User: The target is bacterial enamine deaminase RidA: MTVRELIIPPTMQRIVERAGYVPAVKVGSIVFCAGQVGRTVDLELIADPEAQFLACWENLRVVLEAAGCAFEDVVDMTTYHVQMSTHMPIFREVKNRVFPRGTCAWTSIGVTELAHPGLLVEIKCVAVKRDAAATEASANC

The starting minibinder is: MSESEKNLKTLVDFVSIMFRKRQLDEKELEEFEKKVKELNKEELVKYIEEIMKKHVKDPGILFIFSRLVKKYLSSD

Folding the sequences together gives this model.
């Protein structure tokens, strides 16, 4: 029997009410995250690409933290990019500064457009929450 | 909207994200919004940098943020 836990950070309640999807669903230790984009808590576009990418990572971090996870717990990630050849250098630079290197299976894909005009990236991922008891036992060895 | 105004909006939007998404003090957010209206460019940047360093410990976030600040300072 699969028990699902809906992960809805307090600052993302408006998304659920307006769009009808949840930021993440947790099944056992596995966290399935909806795609995150670079918008404010009021769902306003952040037009500057570098700031939009940073905001996108922060939006994802908020969801992961609400599920008891960190970026280090992401095992699979797909990123969708508008005008990928133009923006990937800055996206990769931001990622390298805020997201751990070499920790997940990452696919990047160029797309014609995302759900709203001006969005340049959407990040979708799956995380696996680590067992707190196992982590503490290792530290005590 | 001028480049300076666009860059300021970017900074204000990002700081507001950090406050609201990390559930920081609502009174501090209200003061920040007041300061945006009151301070000149140099004063506001100093204020924003102090707030960000106070509340944000991730050096990667602070590094990217500093580049957004420089973009604002260099724009007319």
């Amino acid at each position: 029997m699969t028990v699902r836990e809906l992960i809805i950070p307090p600052t993302m309640q408006r998304i659920v009410e307006r769009a009808g999807y949840v930021p993440a669903v947790k099944v056992g230790s596995i966290v399935f995250c909806a795609g995150q984009v670079g918008r404010t808590v009021d769902l306003e576009l952040i037009a500057d690409p570098e700031a939009q990418f940073l905001a996108c990572w922060e939006n994802l971090r908020v969801v992961l933290e609400a599920a008891g996870c960190a970026f280090e717990d992401v095992v699979d990630m797909t990123t969708y990019h508008v005008q990928m050849s133009t923006h990937m250098p800055i996206f990769r630079e931001v990622k390298n500064r805020v997201f751990p290197r070499g920790t997940c299976a990452w696919t990047s894909i160029g797309v014609t457009e995302l759900a709203h005009p001006g969005l340049l990236v959407e990040i979708k991922c799956v995380a696996v929450k680590r067992d707190a008891a196992a982590t503490e036992a290792s530290a005590n060895c | 909207m001028s480049e300076s105004e666009k860059n300021l909006k970017t900074l204000v939007d990002f700081v507001s994200i950090m406050f609201r998404k990390r559930q920081l003090d609502e009174k501090e957010l209200e003061e920040f919004e007041k300061k945006v209206k009151e301070l000149n460019k140099e004063e506001l940047v100093k204020y924003i940098e102090e707030i960000m360093k106070k509340h944000v410990k991730d050096p990667g976030i602070l590094f990217i943020f500093s580049r957004l600040v420089k973009k604002y300072l260099s724009s007319d």

Advisor: All structures and binding changes here come from a computer model's assessment of predicted interfaces, not from measurements.

User: What do K21L and G60P do to the binder?

Advisor: Predicted binding is reduced. Binder Leu21 rests against target Glu58 and Val62, giving up the lysine's hydrogen bond to target Asn59. Pro60 reaches target Arg97 and Val98, which glycine only grazes, but binder Asp58 and Arg67 lose salt bridges to target Arg61 and Glu93, respectively. The starting design stays the parent.

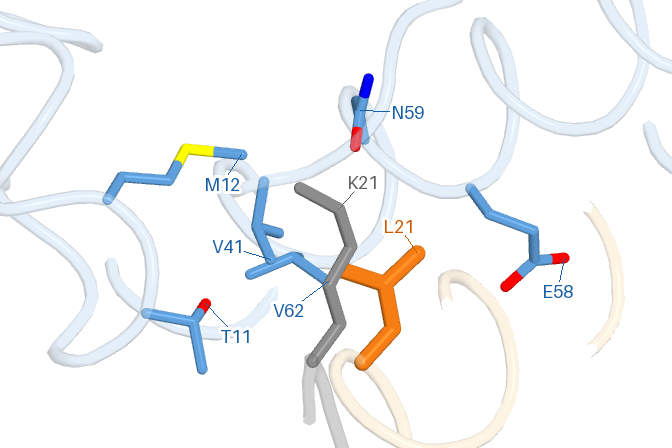
K21L near target Val41, Glu58, Asn59 and Val62, with the old side chain gray, the new one orange and target residues blue. Here and below, any dashes link polar atoms that lie close in one sampled model; only those that persist from model to model count as bonds in the text.

User: And K21L with G60D?

Advisor: This candidate is predicted to be deleterious. It has no reliable modelled placement, so its contacts are unknown. Aspartate might suit target Arg97, but its charge could be awkward beside target Val98.

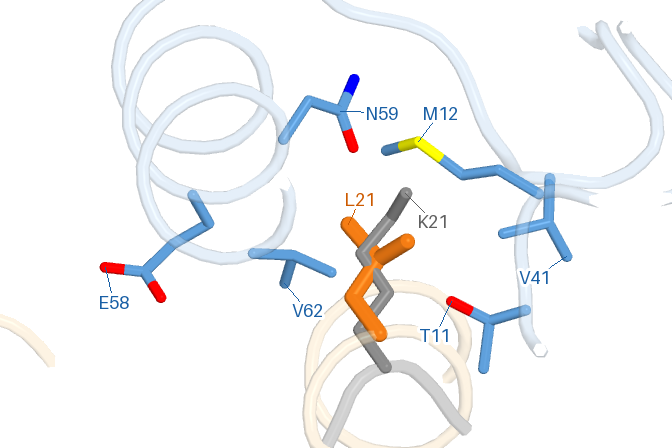
K21L with target Val41, Glu58, Asn59 and Val62.

User: What about K9Y and F63L?

Advisor: Predicted affinity is much lower, and the binding position is uncertain. Tyrosine cannot reproduce binder Lys9's salt bridge with target Glu44, and leucine lacks the flat ring that binder Phe63 sets against target Arg97. Either loss could matter.

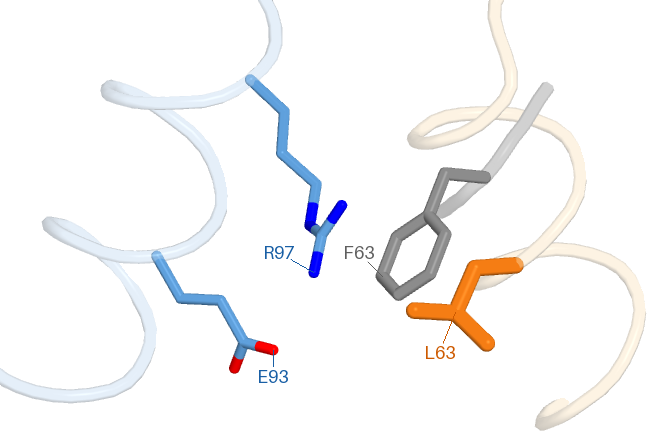
F63L beside target Glu93 and Arg97.

User: How do I17T and Q23L fare?

Advisor: They are predicted to destabilize the complex. Binder residue 17, in helix 1, trades contact with target Thr40 for Val41, which binder Arg20 stops touching. In the binder's loop, Gln23 brushes target Pro10, while Leu23 finds no lasting partner. Smaller, polar threonine may fill its space less well.

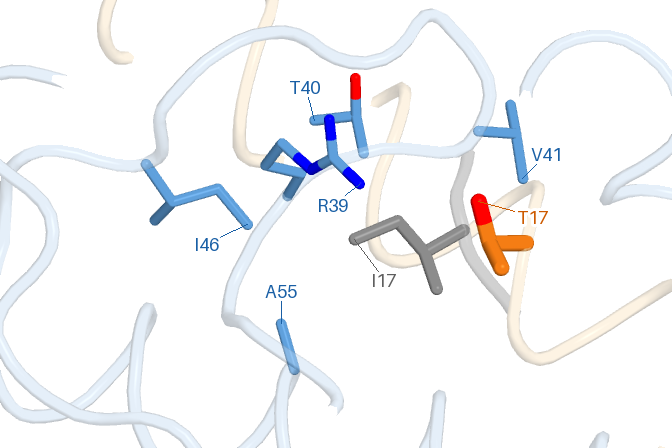
I17T among target Thr40, Val41, Ile46 and Ala55.

User: What happens with R67K and K71H?

Advisor: Predicted binding is sharply reduced, with no dependable pose. In the parent's helix 4, Arg67 forms salt bridges with target Glu50 and Glu93, and Lys71 with target Asp48. Lysine spans acids less readily than arginine, and histidine is short and mostly uncharged, so both may suit this acidic patch less well.

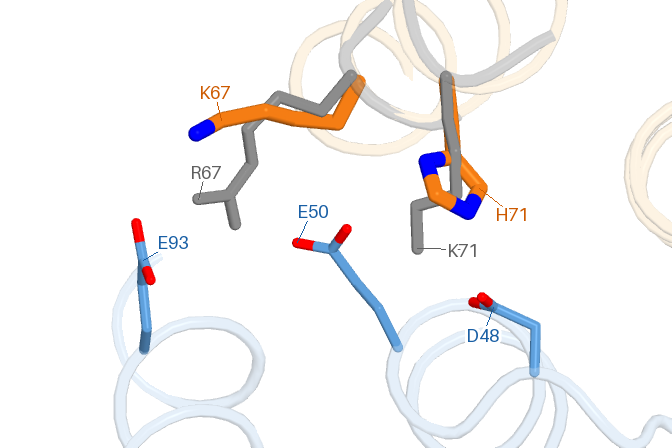
R67K and K71H, laid onto the parent's pose, with target Asp48, Glu50 and Glu93.

User: And K21M with R22Q?

Advisor: The pair is predicted to be deleterious. Binder Met21 touches target Met12 and Asn59 and makes a backbone hydrogen bond to target Thr11, but loses the lysine's bond to Asn59. Binder Gln22 replaces a salt bridge to target Glu58 with a hydrogen bond. That may cost more than is gained by removing the repulsion from target Arg61.

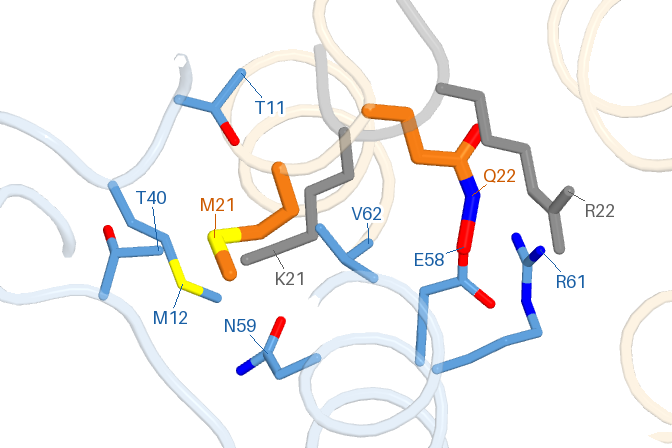
K21M and R22Q near target Thr11, Met12, Glu58, Asn59 and Arg61.

User: What do I17F and Q23E do?

Advisor: Predicted affinity is much higher, and this candidate becomes the parent. Binder Phe17 keeps the contact with target Thr40 and extends to Ala55, Glu58 and Asn59, while binder Glu23 settles against target Thr11. The ring plausibly fills space between a target loop and helix, though the mutations' contributions cannot be separated.

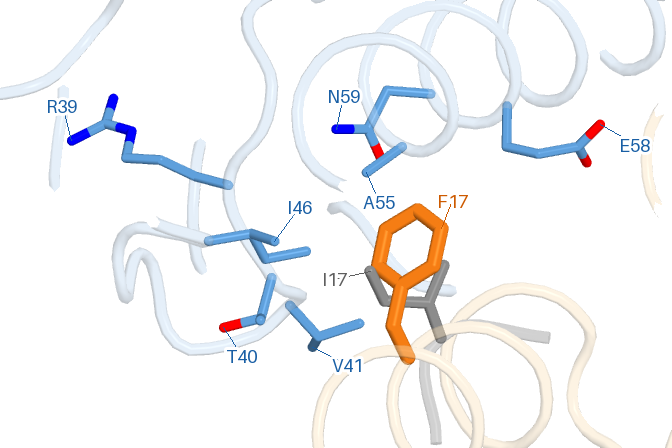
I17F among target Thr40, Ala55, Glu58 and Asn59.

User: From that parent, what about F14L and R67Y?

Advisor: They are predicted to destabilize the complex strongly. Binder Leu14 touches target Leu54 but misses Ala55, which phenylalanine reaches. Binder Tyr67 hydrogen-bonds to target Glu50, replacing salt bridges to Glu50 and Glu93. Both thinner packing and lost charge pairing are plausible causes.

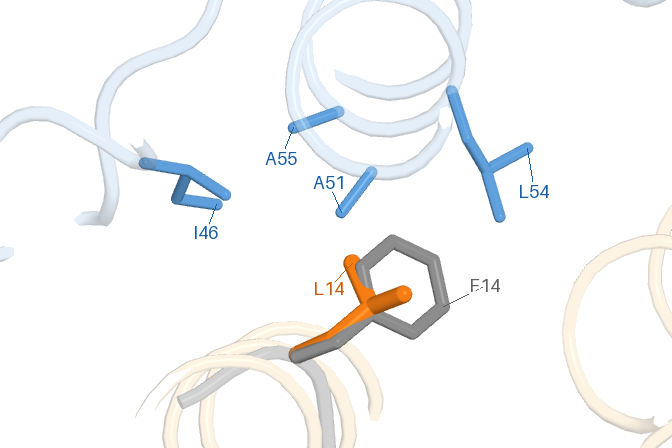
F14L beside target Ala51, Leu54 and Ala55.

User: How about R20I and R22K?

Advisor: Predicted binding is greatly reduced, and the model cannot place this candidate with confidence. In the parent, Arg20 lies against target Val41 and pairs with Asp42, while Arg22 lies against target Val62 and pairs with Glu65. Lysine keeps its charge, but isoleucine cannot form a salt bridge, which may contribute.

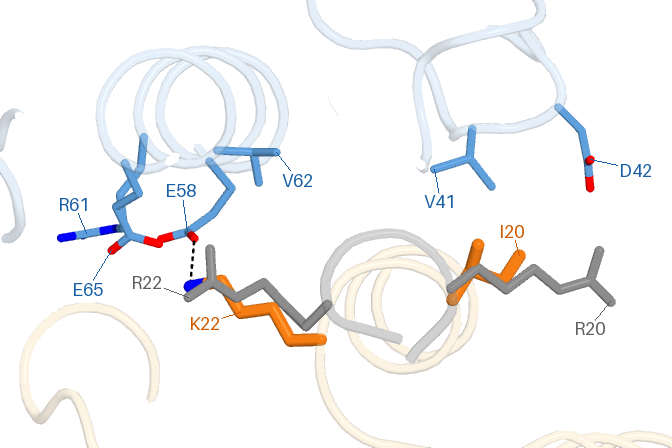
R20I and R22K with target Val41, Asp42, Val62 and Glu65.

User: And E23K with G60A?

Advisor: This combination is predicted to be highly deleterious. Binder Ala60 gains contact with target Arg97 and Val98, but Lys23 only skims target Thr11, where glutamate sits closely. Binder Phe14 and Lys21 also lose touch with target Ala55 and Val41, respectively, suggesting that helix 1 is less well seated.

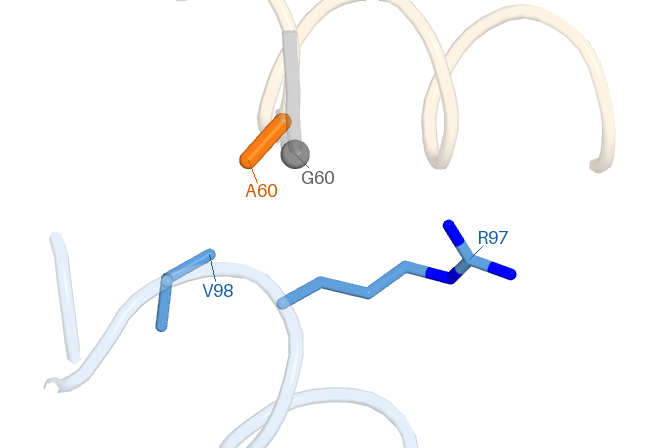
G60A beside target Arg97 and Val98.

User: What is the effect of F14W and R20K?

Advisor: Predicted binding is improved, making this the new parent. Binder Trp14 keeps target Leu54, trades Ala55 for Ala51 and Glu58, and hydrogen-bonds to Ala51's backbone, which phenylalanine cannot do. Binder Lys20 preserves arginine's contacts with target Val41 and Asp42. Tryptophan looks the likelier contributor, although it is not tested alone.

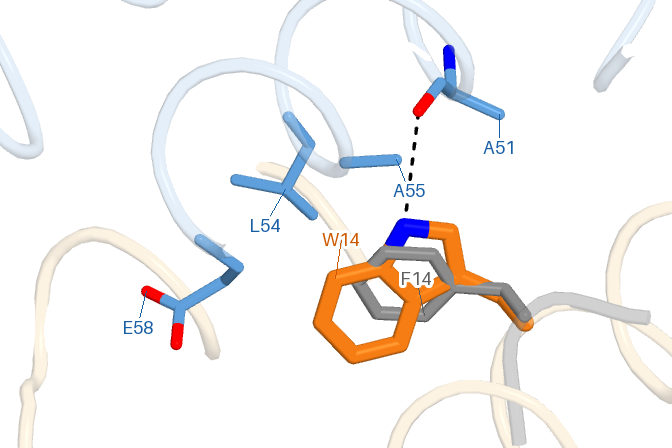
F14W with target Ala51, Leu54, Ala55 and Glu58.

User: What about T10H and I64V?

Advisor: Predicted affinity is far lower, and the contacts do not explain why. Binder His10 touches target Asp48 as threonine does, and binder Val64 retains isoleucine's neighbors, target Glu50, Leu54, Val94 and Arg97. Being a carbon smaller, valine may fit them more loosely.

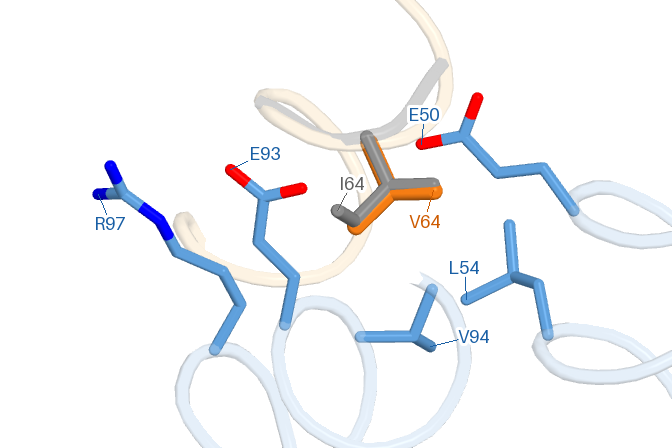
I64V among target Glu50, Leu54, Val94 and Arg97.

User: How do F17I and K21M compare with the parent?

Advisor: A large destabilization of the complex is predicted. Binder Ile17 touches target Thr40 and Ile46 but loses the ring's reach to Ala55, Glu58 and Asn59. Binder Met21 gains target Met12 while giving up Val62 and the hydrogen bond to Asn59. Binder Trp14's bond to target Ala51 also disappears, hinting that positions 14 and 17 support each other.

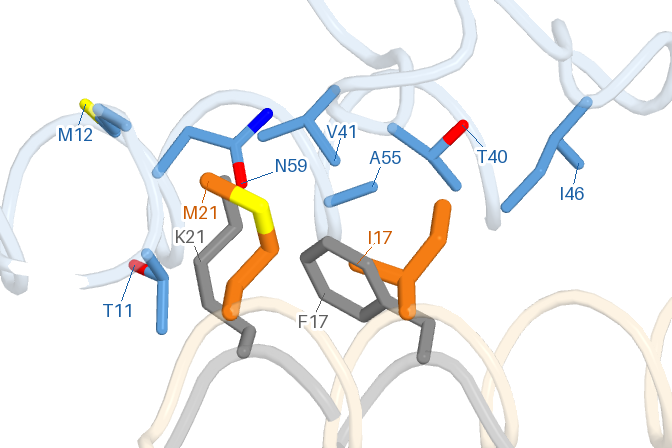
F17I and K21M near target Met12, Thr40, Ile46, Ala55 and Asn59.

User: And W14F with R22Y?

Advisor: Predicted binding is markedly reduced. Binder Phe14 covers target Leu54 and Ala55 but cannot hydrogen-bond to Ala51's backbone. Binder Tyr22 bonds to target Glu58, abandoning arginine's contact with Val62 and salt bridge to Glu65. Either lost polar interaction could contribute.

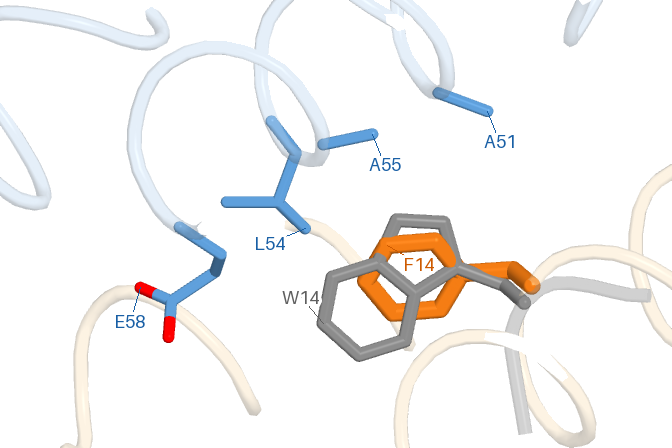
W14F with target Ala51, Leu54, Ala55 and Glu58.

User: What do K21L and G60P do on the current parent?

Advisor: Here they are predicted to be beneficial, and both carry forward. Binder Leu21 gives up target Val41 and the bond to Asn59, but keeps Val62 and the backbone bond to Thr11 and gains Glu58. Binder Pro60 nestles against target Arg97 and Val98, near the start of helix 4, where proline is often tolerated.

Unlike on the starting design, binder Asp58 and Arg67 lose no salt bridges. Perhaps the aromatic residues now at binder positions 14 and 17 steady the interface enough for the added packing to count.

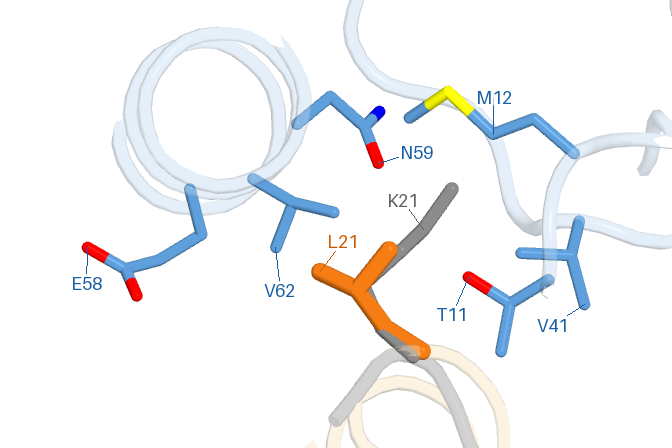
K21L with target Thr11, Val41, Glu58, Asn59 and Val62.

User: What about F17Y and I64L?

Advisor: Predicted affinity is much lower, so the parent stands. Binder Tyr17 adds hydrogen bonds to target Asn59 and the Ala55 backbone but loses contact with Glu58. Binder Leu64 keeps target Leu54, Val94 and Arg97 but loses Glu50. Burying a hydroxyl may cost more than its bonds repay, or leucine's different branching may spoil the fit.

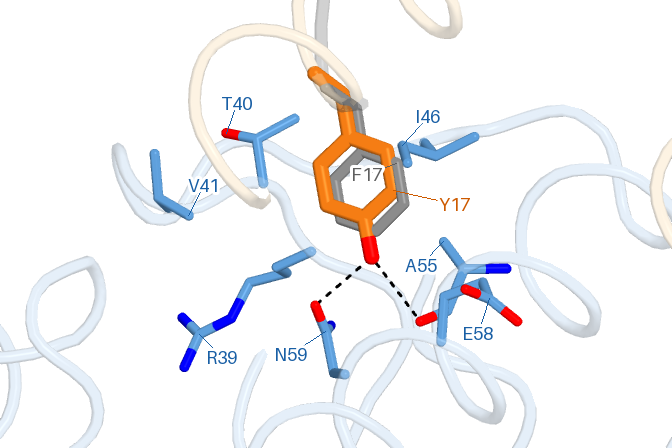
F17Y among target Thr40, Ile46, Ala55, Glu58 and Asn59.

User: Which design is best overall, and what does this target want?

Advisor: The best carries F14W, I17F, R20K, K21L, Q23E and G60P, with a confidently modelled interface and much higher predicted affinity than the start: MSESEKNLKTLVDWVSFMFKLRELDEKELEEFEKKVKELNKEELVKYIEEIMKKHVKDPPILFIFSRLVKKYLSSD

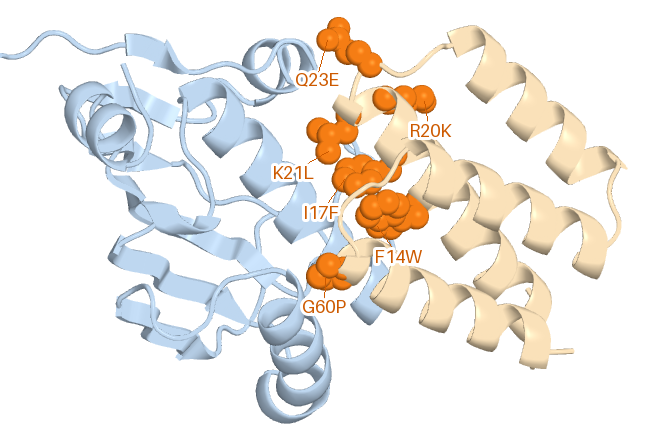
The final complex, with the target pale blue, the binder pale orange and side chains that differ from the start as orange spheres.

The predictions favor large aromatics on binder helix 1: Trp14 over target Ala51 and Leu54, bonding to Ala51's backbone, and Phe17 between target Thr40 and Asn59. On binder helix 4, they favor keeping Phe63 against target Arg97 and Ile64 against target Leu54 and Val94. Binder Leu21 and Pro60 help as a pair in the later background, but not in the starting one.

Around this core, the predictions favor positive binder residues facing target acids: Lys20 or Arg20 at Asp42, Arg22 at Glu58 and Glu65, Arg67 at Glu50 and Glu93, and Lys71 at Asp48. Binder Glu23 lies against target Thr11.

They disfavor shrinking the binder's core side chains, reshaping Ile64, adding a hydroxyl to Phe17, or trading salt bridges for neutral hydrogen bonds. Since all mutations come in pairs, each preference at a single position remains an inference.